# Mutating a minibinder against NudK

The starting design is a 67-residue minibinder that lays one strand alongside a strand of its target, the GDP-mannose pyrophosphatase NudK from Actinomycetes.

Target: MTAGIDTPDRRGRTGLDRAGRDLTGNPRVKVRDVQVLSSHWYVLRNTVFDYQDRHGRWTTHERETHDRGNGATILLYNRERRTVVLIRQFRYPAYVNGHPDGMLLETPGGLLDEDRPEDAVRRETAEETGYVIGELEHVVDAYMSPGSVTEIVHCYAAPVEGEPQIAGAAGLAEEGEDIEVVELPFDRALAMTRDGGITDAKTIMLLQWAALDGPFARA

Starting design: MIHERDEIIESAKTMKEAERKVLEALDYYGYHEEDYDIILIIGKDENGEIVFIVIAELNERRYRRRQ

The two are predicted to dock like this:
Amino acid sequence: MTAGIDTPDRRGRTGLDRAGRDLTGNPRVKVRDVQVLSSHWYVLRNTVFDYQDRHGRWTTHERETHDRGNGATILLYNRERRTVVLIRQFRYPAYVNGHPDGMLLETPGGLLDEDRPEDAVRRETAEETGYVIGELEHVVDAYMSPGSVTEIVHCYAAPVEGEPQIAGAAGLAEEGEDIEVVELPFDRALAMTRDGGITDAKTIMLLQWAALDGPFARA
Amino acid sequence: MIHERDEIIESAKTMKEAERKVLEALDYYGYHEEDYDIILIIGKDENGEIVFIVIAELNERRYRRRQ
């Protein structure tokens, strides 16, 4: 057992699933050591590994990896109104990196924790927006920042109609989160992916997918 | 109270009422609904109760084309 791979975060989770402990899929990679640099809300590791280049030469590399687990997200769309339902919330990392107020428009979602992606996205949708969704379309799985972060996000889409079904829950993220639910015209949201109004990558991707291949694609 | 043509904001305890208030405000000032993007926000008032906020924002391209 390689030390450091299974060190749990503050929540008692290892972040990497069990498949990540069997790193045999690339014979040009030999893990030598894994060090835990930080174990707080998430785990920061430094991995020392040998890599064989295409000329057969082995060199030693180090990579810091931030393990926050995996996530799921969903584009909620209203076909009748030609709108999308997003959430707005404060993102400290964007704020400290120069986002004007740190308030980002995003597709609803969150970490999988111990759920299957489909179950996590239904839970997050109900909690964050109050919608109870039926049909669920898988769109894509995507690494968000593969140079330093382990997270893959499972991306979905679903239609909604009318008002949220869970009365009084819309926009309520329990435990002190301040989430606004924002429904806006699709064409407005799509334009915002190009003018800096929407800067969250998964949200940009799903809005553009909606125009290219999704519910608002031209026939 | 003074409404700018660029943006009209109304709130209510139901979505229908908030939308109605925005449409009534547009009509009162003689503004054309088709020149506006309608945005709904579901939030909370100062007492923590759910409130629906409807914003009519002028779409300048559609407005200029009408002129």

Binder L40 and I42, on strand 3, form backbone hydrogen bonds with target E183 and V181. Binder I39 rests against target L184, and binder I41 against target E180 and V182. Binder D37 and, from strand 4, E57 form salt bridges with target R188.

All structures and binding changes here come from computation rather than measurement.

## I38K and I42A

What if these strand 3 isoleucines become lysine and alanine?

Result: The pair is predicted to diminish binding greatly. Binder I38 only grazes target P185, whereas I42 nestles against target P164 and V181. The candidate has no reliable pose, and either the added charge or the lost packing could be responsible.

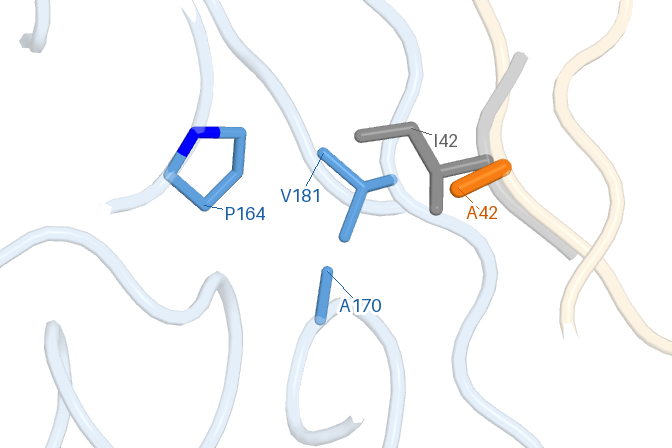
I42A overlaid on the earlier pose near target P164 and V181, with the old side chain gray, the new orange and target residues blue. Here and below, any dashes link polar atoms that lie close in one sampled model; only those that persist from model to model count as bonds in the text.

## I38F and I39A

Suppose position 38 grows while its neighbor shrinks?

Result: This is predicted to be very harmful, and the binder's placement becomes uncertain. Alanine probably cannot cover target L184 as isoleucine does, though the phenylalanine may also contribute.

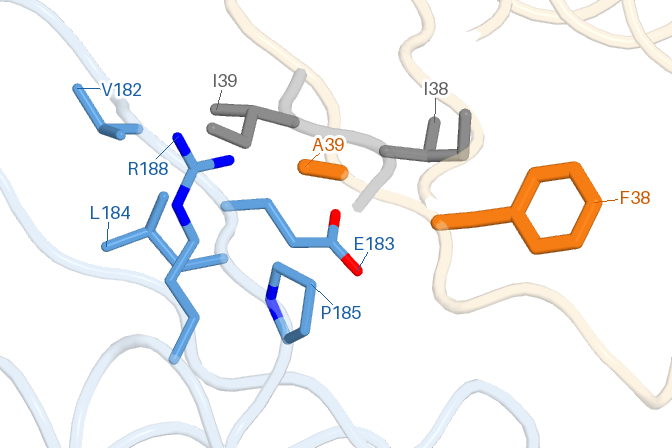
I38F and I39A beside target L184 and P185.

## I38E and E57D

How about a new acid at 38 and a shorter one at 57?

Result: Together they are predicted to diminish binding sharply. No dependable pose emerges. Aspartate may fall short of target R188, or glutamate may sit poorly beside the nonpolar ring of target P185.

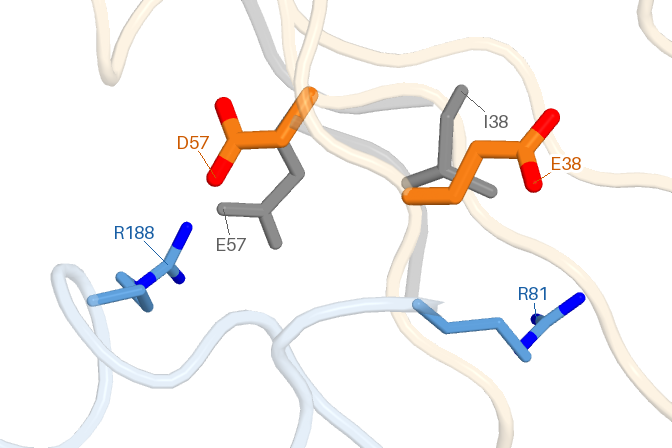
E57D and I38E overlaid on the earlier pose, with target R81 and R188.

## I41M

Can methionine stand in for isoleucine midway along strand 3?

Result: The swap is predicted to be harmful. Binder I41 lies against target E180 and V182, but the methionine candidate cannot be placed confidently. Isoleucine's branched, strand-favoring shape may matter beyond its hydrophobicity.

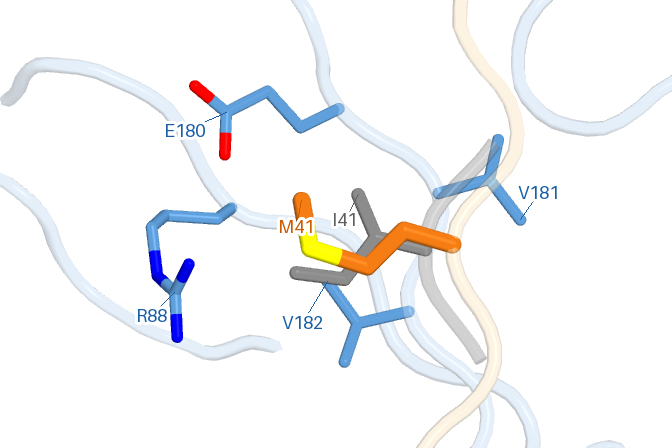
I41M beside target E180 and V182.

## I39W

What does a bigger hydrophobic side chain do at 39?

Result: Tryptophan is predicted to be very harmful. Its rings may be too bulky for the space where isoleucine meets target L184, although there is no trustworthy pose to confirm this.

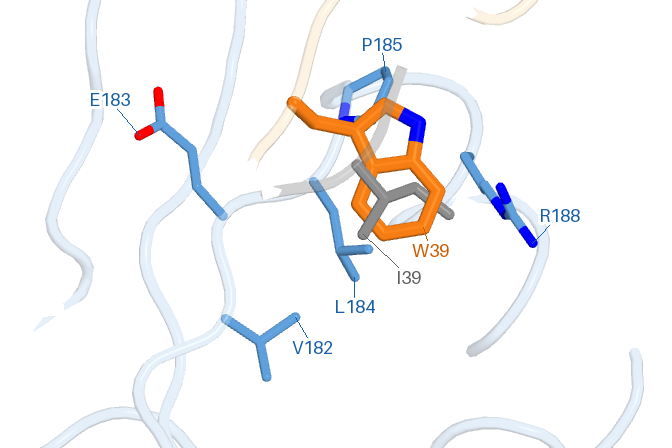
I39W near target V182 and L184.

## D37V

Valine generally suits strands, so how does it fare at 37?

Result: It is predicted to diminish binding greatly, leaving the pose unresolved. Valine cannot replace the aspartate's salt bridge with target R188, which suggests that this charge pair helps anchor the binder.

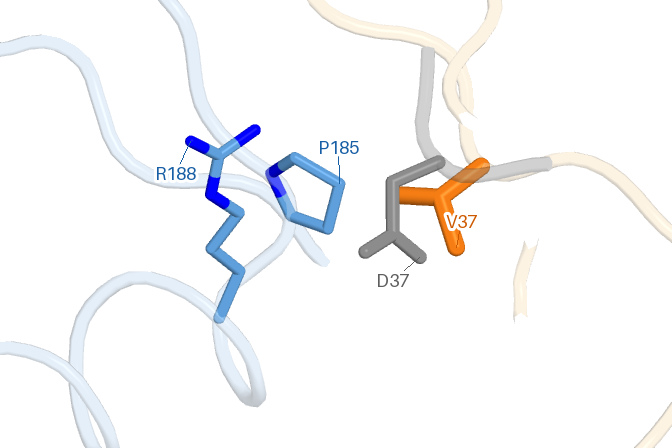
D37V beside target P185 and R188.

## E57Y

Could an aromatic ring partner target R188?

Result: Tyrosine is predicted to be strongly harmful. Rings can stack against arginine, but no convincing arrangement appears here. Losing the salt bridge from binder E57 is a plausible cause.

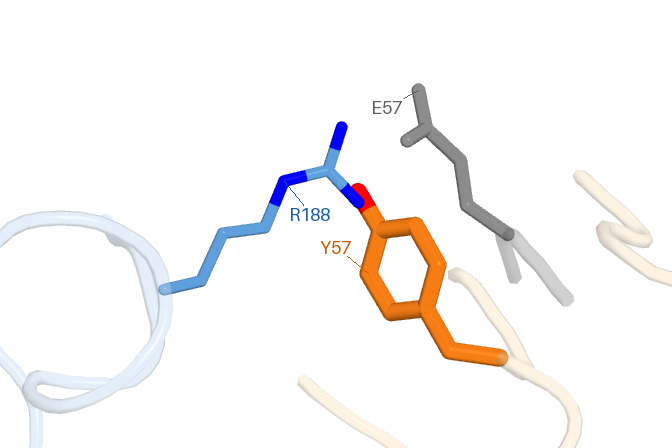
E57Y with target R188.

## I39E

What happens with an acid at 39?

Result: Glutamate is predicted to diminish binding severely, with no settled pose. It replaces the isoleucine against target L184, and a charge probably pays heavily for shedding water beside leucine.

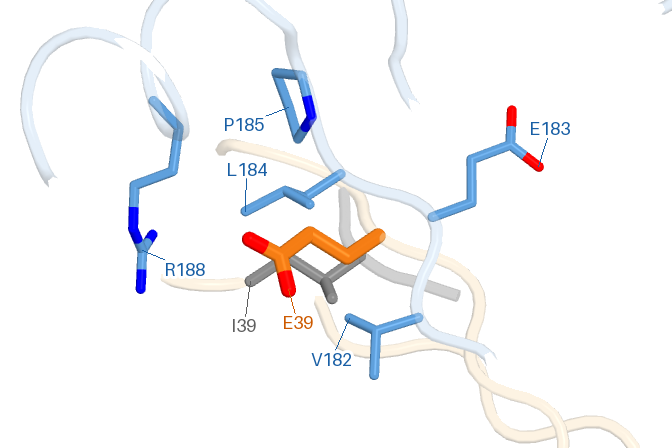
I39E overlaid on the earlier pose near target L184 and R188.

## G43R

What if this strand 3 glycine acquires a long, positive side chain?

Result: Arginine is predicted to boost binding greatly. Glycine has no lasting target contact, while R43 lies against target E180 and forms a salt bridge with it. Added surface and complementary charge likely explain the gain. This candidate becomes the running best, and G43R is carried forward.

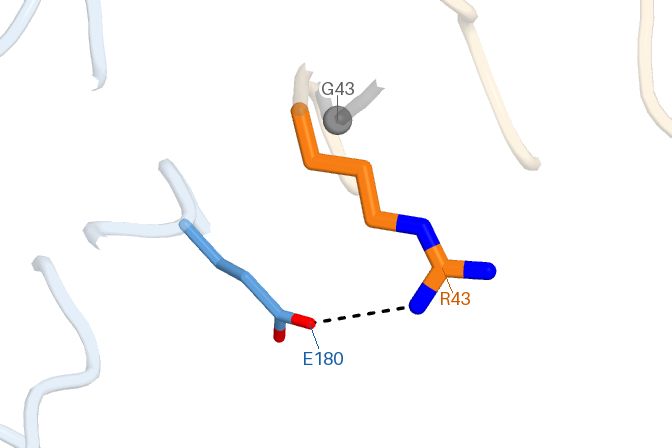
G43R beside target E180.

## L40E and K44E

How does strand 3 respond to acids at 40 and 44?

Result: They are predicted to be very harmful. In the running best, binder L40 leans on target E183 and binder K44 on target L172. The candidate lacks a credible pose. Repulsion between E40 and target E183 is plausible, but neither mutation is tested alone.

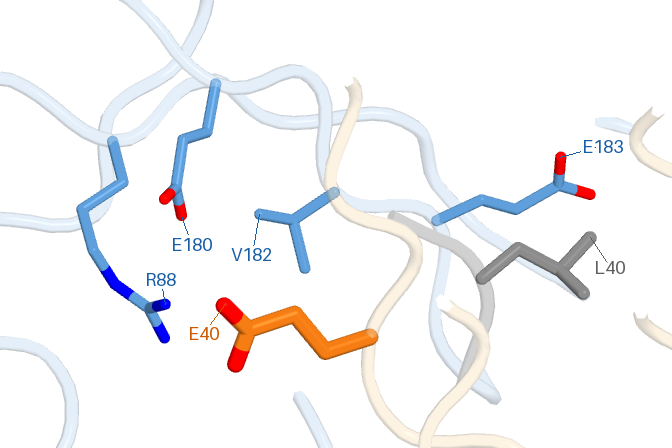
L40E overlaid on the earlier pose near target V182 and E183.

## I39Y and E57Q

What about tyrosine at 39 with a neutral amide at 57?

Result: This combination is predicted to diminish binding steeply, and its placement is unclear. Tyrosine may crowd target L184, where isoleucine fits, while glutamine lacks the charge for a salt bridge with target R188.

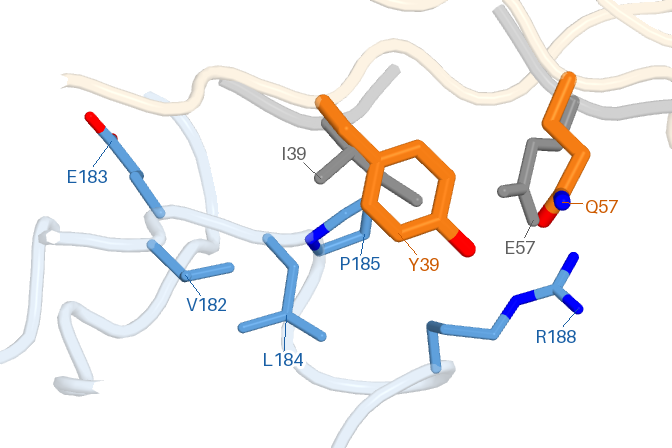
I39Y and E57Q near target L184 and R188.

## I39A and F52Y

Suppose 39 is trimmed while 52, on strand 4, gains a hydroxyl?

Result: The mutations are predicted to be highly harmful. A39 merely brushes target E183 and L184. Y52 only skims target I166, while F52 has no steady partner. Binder D37 also loses its bridge to target R188, and binder L40 its packing against target E183, suggesting that the strand loosens.

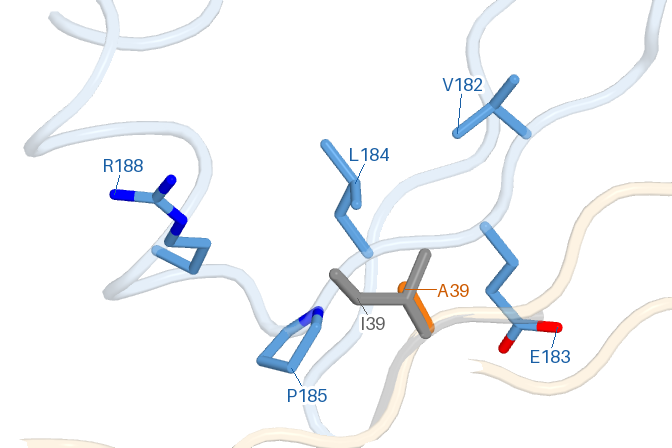
I39A beside target E183 and L184.

## F52K

And what does lysine do at 52?

Result: It is predicted to be harmless, leaving binding about the same. Unlike phenylalanine, K52 forms a salt bridge with target E163. Binder I41 and I50 gain packing against target V182 and G168, but binder K44 leaves target L172. These shifts may cancel, and the running best keeps F52.

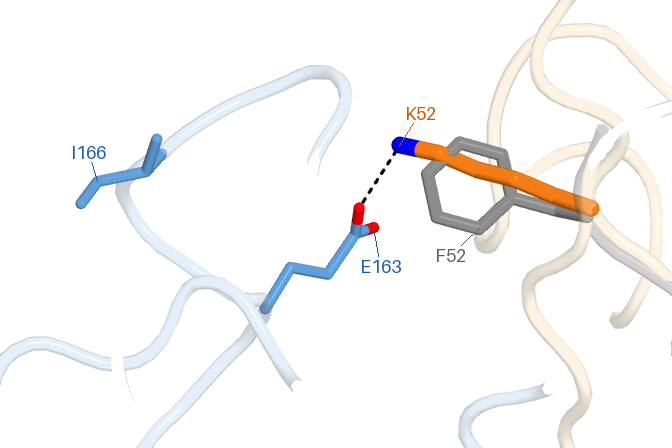
F52K near target E163 and I166.

## L40G and K44M

What follows from glycine at 40 and methionine at 44?

Result: The pair is predicted to diminish binding greatly, and the binder sits differently. G40 gives up leucine's backbone bond and packing with target E183, scarcely reaching target V181. Position 44 leaves target L172, takes over that backbone bond and meets target L184, P185 and R188. The strand appears to slip out of register.

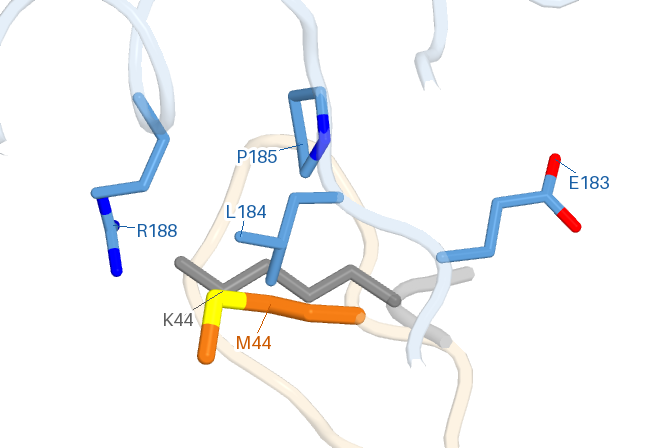
K44M near target E183, L184, P185 and R188, with the old binder overlaid on the new pose.

## I38K

How does lysine at 38 fare without I42A?

Result: Alone, it is predicted to be very harmful. Binder I38 only lightly touches target E183, L184 and P185, and the candidate has no reliable pose, so the contacts do not explain the loss. Repulsion from target R188 is one possibility.

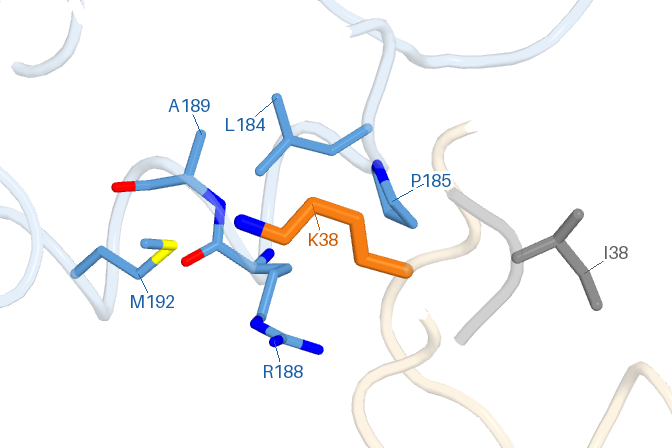
I38K overlaid on the earlier pose near target P185 and R188.

## I38W and L40R

What if tryptophan at 38 comes with arginine at 40?

Result: Together they are predicted to be helpful. W38 keeps isoleucine's light contacts. R40 retains the backbone bond and packing with target E183 and adds salt bridges to target E163 and E183, despite the target's positive R81 nearby. Binder I41 gains packing on target V182, while binder M15 and I42 lose theirs on target E163 and V181. The new bridges may drive the gain, but neither mutation is isolated. Both join the running best.

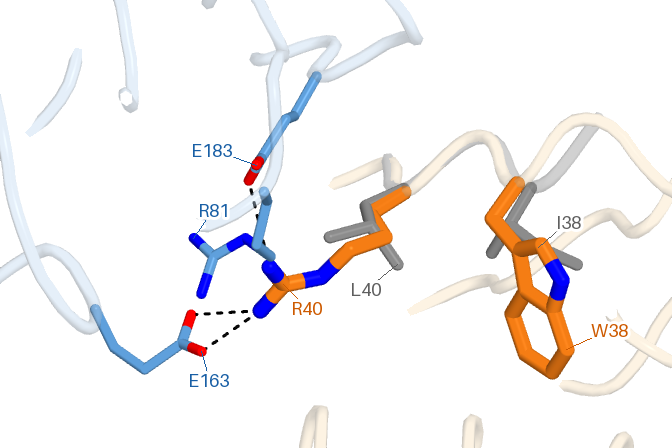
L40R and I38W with target R81, E163 and E183.

## What this target wants

The best design overall carries I38W, L40R and G43R, which together are predicted to boost binding greatly over the start, with a confidently modelled interface.

Final design: MIHERDEIIESAKTMKEAERKVLEALDYYGYHEEDYDWIRIIRKDENGEIVFIVIAELNERRYRRRQ

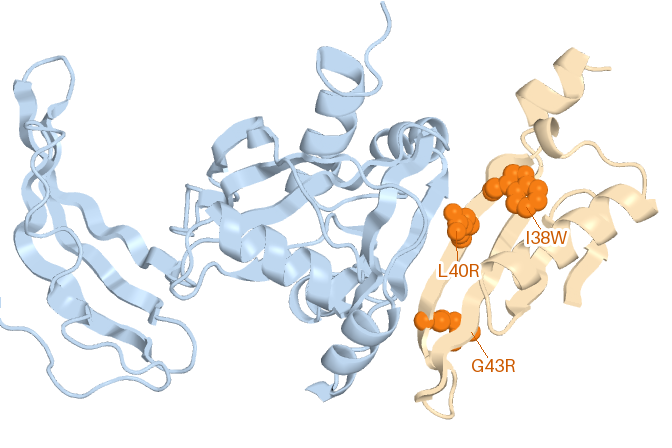
The final complex, with the target pale blue, the binder pale orange and side chains that differ from the start as orange spheres.

The predictions favor a binder strand paired through its backbone at 40 and 42 with target E183 and V181. They favor isoleucine at 39 against target L184, and at 41 against target E180 and V182. Binder I42, I50 and F52 gather around target I166 in the final model, though 52 tolerates lysine in an earlier candidate.

Around this core, they favor complementary charges: binder D37 and E57 facing target R188, arginine at 43 against target E180, and arginine at 40, tested alongside W38, between target E163 and E183. In the final model, R43 keeps its packing but shows no salt bridge.

They disfavor removing the acids that face target R188, placing bulky rings or an acid at 39, methionine at 41 and lysine at 38. Candidates that shrink 39, 40 or 42, or make 40 acidic, also fare poorly, although each carries a second mutation.